# Reshaping a minibinder against an IclR family regulator

This site asks a binder to cover a nonpolar strip of helix while accommodating the glutamates and arginines that crowd its edges. The target is an IclR family transcriptional regulator from Actinomycetes, and the binder is a helical protein of 63 residues. All structures and binding effects here are computed rather than measured, and may be mistaken.

Target sequence: MSPARTTSGAPVSSIGRGIAVLACFTSRAHALTLSELSAASKLPMSSTHRVVAELVTGGFLVRGQDKRYRIGTRLWSIAQLAPVSEQLRERALPTLARLYEETGENITLAVLDRGQALYVDRLVGERSVPIVSRSGGHLPLHTTGVGKVLLAYQPKENIEKYLSRRLERPTPYSISDPVKLEKELTEVRENGYSVTRQEMTPGTGSVAVPIVRKGRAIAAVGVVAHLARLDVNRLVATLQQAATMIAKELDDN

Starting binder: MLEKLFERRKGGRRIFYRLYIEVYEQIKRRAAEKGISEAEKRAKLRRLYDEPRRVYDKYFANQ

Predicted structure:
Amino acid sequence: MSPARTTSGAPVSSIGRGIAVLACFTSRAHALTLSELSAASKLPMSSTHRVVAELVTGGFLVRGQDKRYRIGTRLWSIAQLAPVSEQLRERALPTLARLYEETGENITLAVLDRGQALYVDRLVGERSVPIVSRSGGHLPLHTTGVGKVLLAYQPKENIEKYLSRRLERPTPYSISDPVKLEKELTEVRENGYSVTRQEMTPGTGSVAVPIVRKGRAIAAVGVVAHLARLDVNRLVATLQQAATMIAKELDDN
Amino acid sequence: MLEKLFERRKGGRRIFYRLYIEVYEQIKRRAAEKGISEAEKRAKLRRLYDEPRRVYDKYFANQ
């Protein structure tokens, strides 16, 4: 449906419709049909078709042989120029690479963004378990190891605001009770790390620690692995050393 | 530069990241030895960062 007005307060302009279509893509919705895009963007099919065609021409979307649309490489390239995310990624990569070499597992680096964990880097393990996130994807704070760390180090008022939301429960093991979640976040703050078991994806677990600069947790680094390989004590030690090195790299230059 | 080293090795993800670490440390070591400016060191490290991402996408993104 086209907006009733476009010049004095109308929320949907030509570029606004493009943004609405792009916003349909999430960590759980990477490849969408035209019908799915129309439904999710709340645009009529004819408008969706025209917008999608323009985005494909511009390289922001790509249409697969399965007639599903995916984010295109041009948009990926533009997004990598974001200065804050790029500096953190650049300075962390040598340490993330060493973590990967030592563990062979999925290594993740995330920051807090709009009440979610924004994954700014990921190194895929050789014996990888499925993880739903990709670089640039968002996942809930309370169901992920890096997310619990990011949330636990927030000001109390921000934690209280998060706890008042409806908490997603992707698996039976996800913590959706705000009293139980607050207790777990307290333990994360006291121990200096988080552990999750099957809270986002069955059969997987994670360990994560904060990257602290000037008394603030600016990011979190974690390992995601099959439960059978989740050696918590060893991973905590390794991750804490890595977090210290990343913080030092951010300070030294 | 890193791409040419990796193409000769024909390894997996671990080999790729090991090569990246080696080159990264070499740049830092040479910067300290030759006394190049922090700005020049950072420029070299940034160029190195851009190459690993492009090489990774070329060889591993379609796993």

Binder helix 2 lays Y17, Y20, I21 and Y24 along the target's L93, P94, A97 and Y100, while its R18 and E25 pair with target E101 and R98. Binder helix 3 sets R42, R46 and Y49 against the charged stretch from target E86 to R91. Each step changes the best binder so far, the incumbent, and is judged against it.

## Step 1: I to Y at position 21, Y to E at position 49

This variant is predicted to bind worse and cannot be placed reliably on the target. In the incumbent, I21 rests against target A97 and R98, while Y49 hydrogen-bonds to target R89 and lies over E90 and L93. Tyrosine may be too bulky at 21, and glutamate at 49 would bring negative charge near E90, but either change could be responsible.

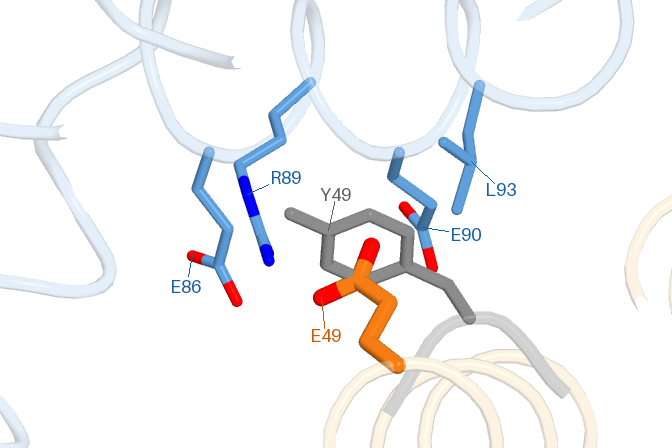
Y to E at position 49, with the old side chain gray, the new one orange, and target E86, R89, E90 and L93 blue. These views use one predicted model apiece and draw its polar contacts as dashes; the text goes by what most predictions agree on, which may be fewer bonds.

## Step 2: R to P at position 13, I to K at position 21, D to E at position 50

Predicted binding is again worse, with no dependable arrangement of the complex. Proline could distort helix 2 where R13 meets target Y100 and V124, and lysine at 21 would put positive charge beside target R98. Position 50 stays acidic, so its likely repulsion with target E86 goes unrelieved.

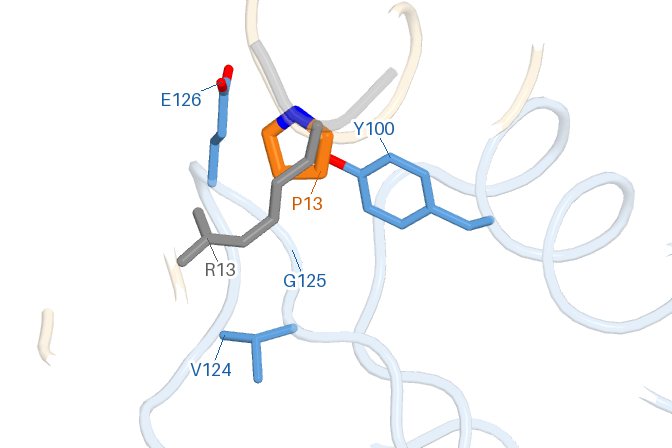
R to P at position 13, beside target Y100, V124 and E126.

## Step 3: R to W at position 13, R to V at position 14, R to N at position 46

Together these are predicted to bind worse, so the starting design remains the incumbent. Its R13 and R14 both lean on target Y100, R14 hydrogen-bonds to the backbone of target E101, and R46 forms salt bridges with target E86 and E90. The variant's placement is too uncertain to show new contacts, but removing long, positive side chains from an acidic rim is a plausible cost.

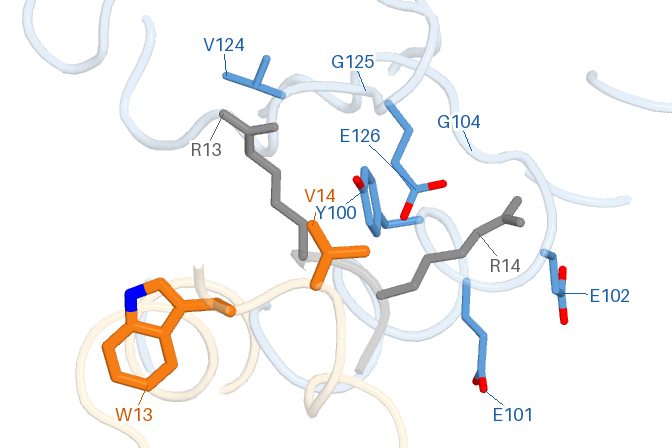
R to W at position 13 and R to V at position 14, overlaid on the earlier pose near target Y100, E101, V124 and E126.

## Step 4: E to P at position 38

The proline variant is predicted to bind better and becomes the incumbent. Binder E38 only grazes target N253, whereas P38 settles against it, and binder K41 and R42 gain salt bridges to target D252. Proline is often tolerated near the start of a helix, as here in helix 3, and removing a carboxylate may ease the approach to D252.

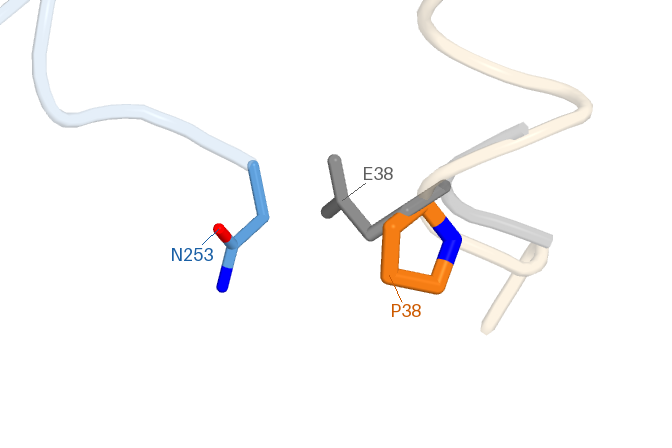
E to P at position 38, next to target N253.

## Step 5: R to A at position 47, D to Y at position 50, D to A at position 57

This combination is predicted to bind far better, and all three helix 3 changes carry forward. The direct contacts explain little. Position 47 has no lasting target contact either way, Y50 merely brushes target Q80 and E86, and A57 gives up a faint contact with target W76.

The binder shifts, gaining salt bridges from K28 to target D252 and from R42 to target E90, while R14 leaves target E126 and P52 leaves target L93. Less negative charge and alanine's preference for helices may both help, though no single change can take the credit.

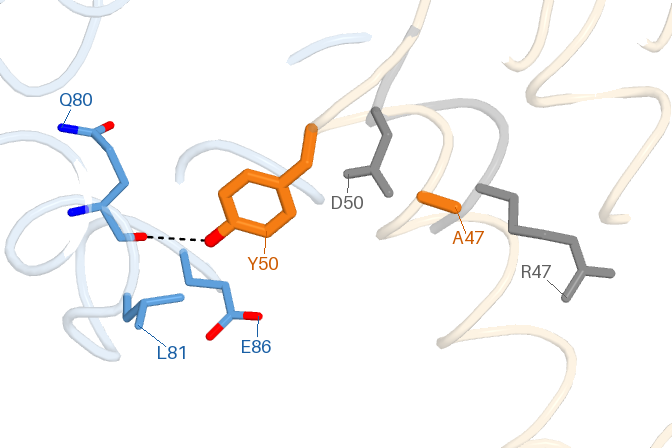
D to Y at position 50 and R to A at position 47, with target Q80, L81 and E86.

## Step 6: R to Y at position 8, P to R at position 38

The prediction is for worse binding, and neither change is kept. Position 8, in helix 1, stays clear of the target, and R38 contacts target N253 as proline does. The contacts leave the loss unexplained, although proline's rigidity may matter.

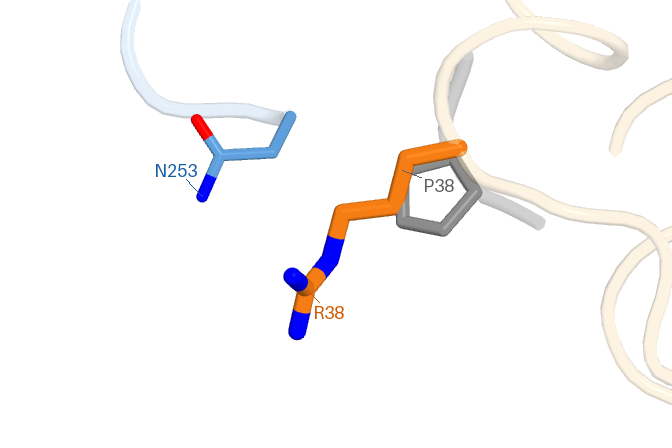
P to R at position 38 near target N253, with the old binder overlaid on the new pose.

## Step 7: F to Y at position 6, K to L at position 41

This pair is predicted to bind far worse and is dropped. Position 6 makes no lasting target contact with either ring. Binder K41, in helix 3, forms a salt bridge with target D252 and hydrogen-bonds to the backbone of N253, and leucine can do neither. The binder moves: Y50 gains a hydrogen bond to target E86, but K28 and R42 lose D252, and Y24 leaves target E249. Losing the lysine is the likelier cause, though it is not tested alone.

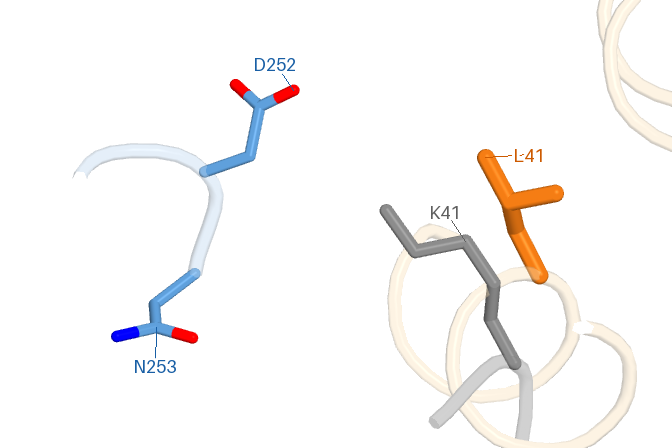
K to L at position 41, beside target D252 and N253.

## Step 8: R to Q at position 18, Y to V at position 49

Binding is predicted to be worse, so the incumbent stands. Glutamine reduces R18's salt bridge with target E101 to a glancing contact. Valine at 49 still meets target R89 and E90, but loses the hydrogen bond and no longer reaches L93.

As the binder resettles, R14 pairs with E101, Y20 bonds to the E90 backbone, and I21 slides from target A97 to P94, while K28 and R42 lose salt bridges. The new contacts apparently fail to compensate, and either change could be at fault.

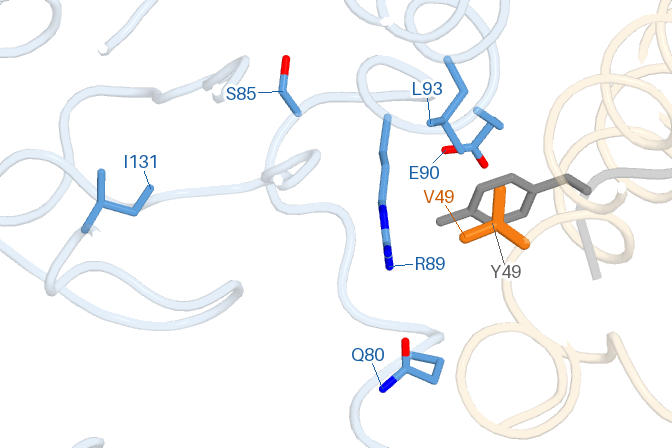
Y to V at position 49, among target residues including R89, E90 and L93.

## Step 9: I to L at position 36, P to A at position 52

The resulting design is predicted to bind far better and takes over as incumbent. Neither loop position 36 nor position 52 in helix 3 holds a target contact before or after, so the effect looks indirect. Replacing a mid-helix proline restores a backbone hydrogen-bond donor and may regularize the helix, although leucine could also contribute.

In the shifted complex, binder R14 regains its salt bridge with target E126, and Y50 hydrogen-bonds to target E86. Binder K28 and R42 release target D252, and Y24 leaves target E249. Those same losses occur in step 7, which suggests that they do not decide the outcome by themselves.

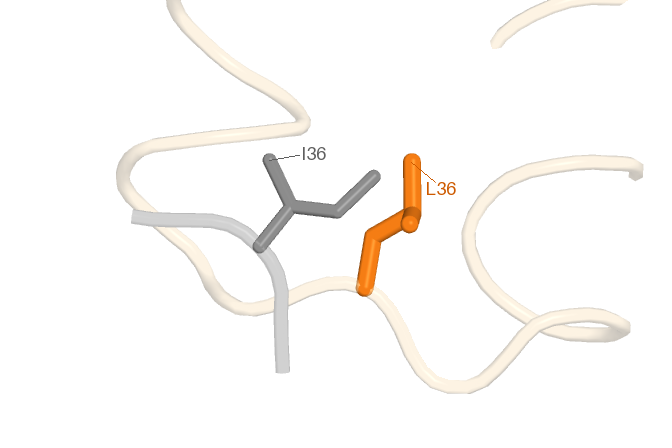
I to L at position 36, with no target residue near enough to draw.

## Step 10: R to H at position 14, I to D at position 21, Y to N at position 24

Far worse binding is predicted, no trustworthy complex emerges, and the changes are discarded. In the incumbent, R14 engages target Y100, E101 and E126, I21 covers target A97 and R98, and Y24 sits on target P94. Histidine lacks arginine's reach and dependable charge, while aspartate and asparagine are probably costly to bury against the nonpolar strip. Their separate effects are unknown.

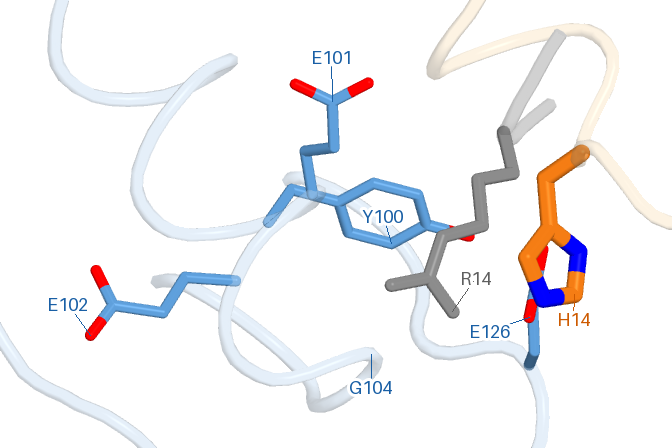
R to H at position 14, overlaid on the earlier pose near target Y100, E101 and E126.

## Step 11: R to K at position 46

Lysine is predicted to bind about equally well, so arginine stays. Binder R46 pairs with target E90 while sitting near the like charge of R91, whereas K46 pairs with target E86. One acidic partner seems to serve as well as the other.

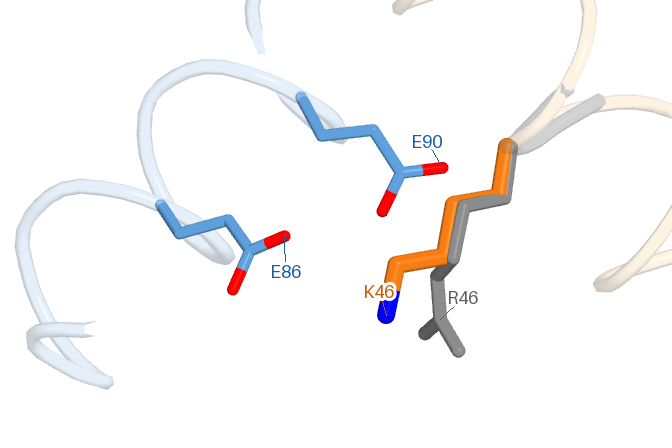
R to K at position 46, with target E86 and E90.

## Step 12: Y to F at positions 49 and 50, A to G at position 57

Predicted binding is essentially unchanged, and the incumbent is retained. Binder F49 still lies against target R89, E90 and L93, and F50 against target E86, but both hydrogen bonds disappear. Position 57 remains out of contact. The rings may matter more than their hydroxyls, although new salt bridges from binder R42 to target D252 and from R46 to E86 could mask a cost.

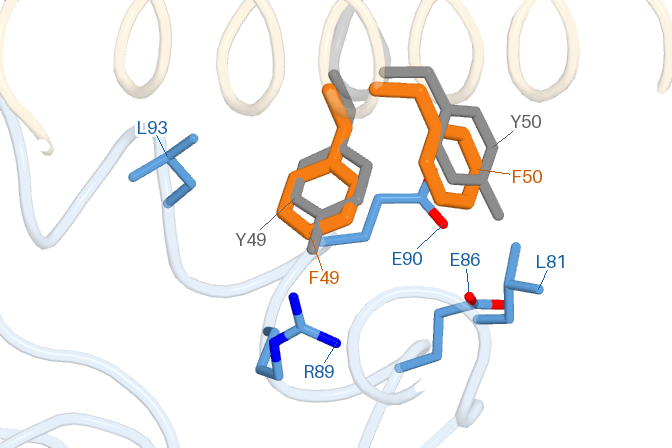
Y to F at positions 49 and 50, with target L81, E86, R89, E90 and L93.

## Step 13: Y to H at position 49

The histidine variant is predicted to bind about the same and is not adopted. Its ring loses target R89 but keeps E90 and L93, while binder R46 gains a salt bridge to target E86. Tyrosine, phenylalanine and histidine all reach L93, unlike valine, which suggests that a flat ring of sufficient length suits this position.

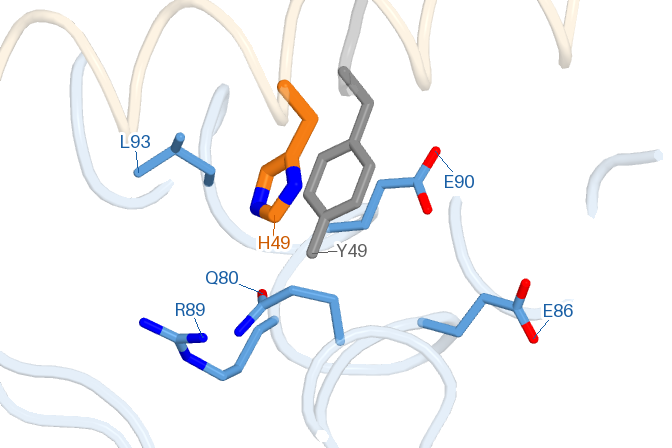
Y to H at position 49, near target E86, R89, E90 and L93.

## Step 14: R to H at position 13

This change leaves predicted binding about level, so R13 remains. Histidine keeps the contact with target Y100 and loses that with V124, which therefore appears dispensable here.

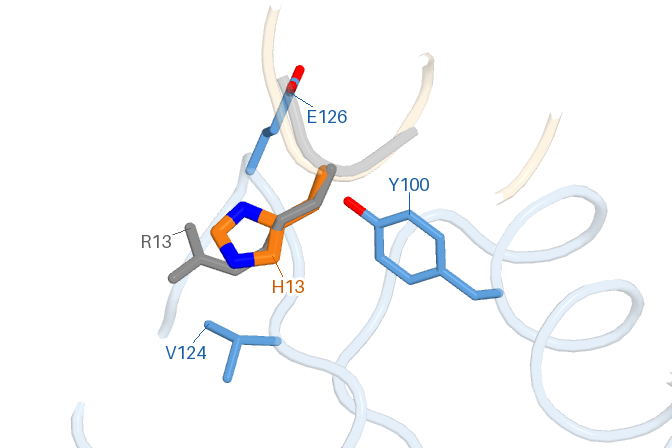
R to H at position 13, beside target Y100, V124 and E126.

## Step 15: Y to R at position 50

Arginine is predicted to bind neither appreciably better nor worse, and tyrosine is kept. A salt bridge replaces the hydrogen bond to target E86, apparently an even exchange.

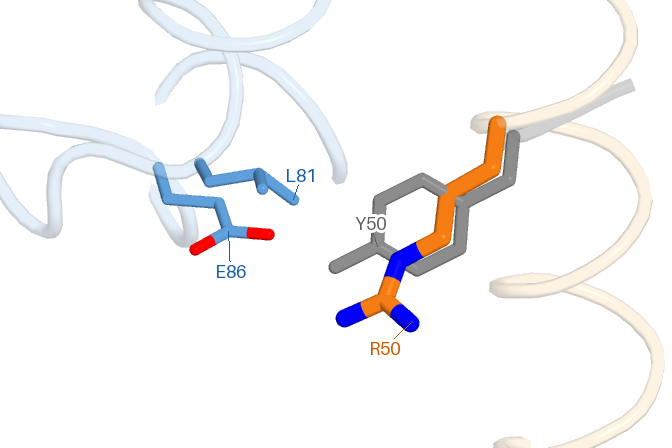
Y to R at position 50, with target L81 and E86.

## The final design and what this target wants

The best design is the one from step 9, predicted to bind far better than the start. It carries L36, P38, A47, Y50, A52 and A57.

Final binder: MLEKLFERRKGGRRIFYRLYIEVYEQIKRRAAEKGLSPAEKRAKLRALYYEARRVYAKYFANQ

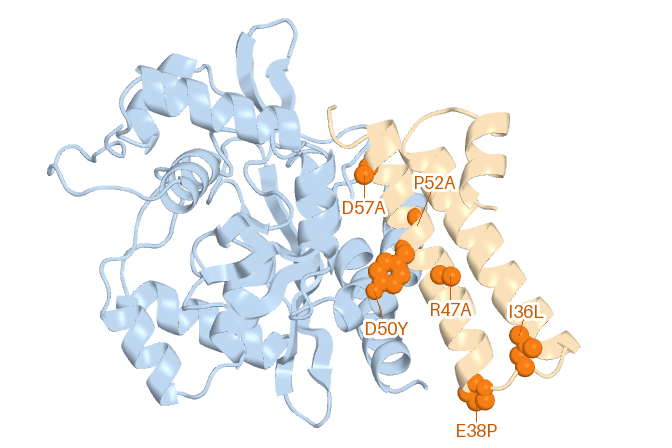
The final complex, with the target pale blue, the binder pale orange, and side chains that differ from the start as orange spheres.

On binder helix 2, the predictions favor a nonpolar face of Y17, Y20, I21 and Y24 over target L93, P94, A97 and Y100. Complementary charges flank it: binder R14, R18 and E25 meet target E126, E101 and R98, respectively. Positions 17, 20 and 25 are never varied, and 14, 18, 21 and 24 change only in combinations, so their individual importance is inferred.

On helix 3, the predictions favor positive residues at 42 and 46 facing the target's glutamates, and a ring at 49 that reaches target L93. Position 50 accepts tyrosine, phenylalanine or arginine beside target E86. The favored designs also have proline at 38 and alanine at 47, 52 and 57, so helix shape may count alongside direct contact.

The predictions argue against charge at 21, a small or acidic residue at 49, proline within helix 2, and stripping arginines from the rim. Replacing K41 with leucine also looks risky, even though that lysine is not among the final interface contacts.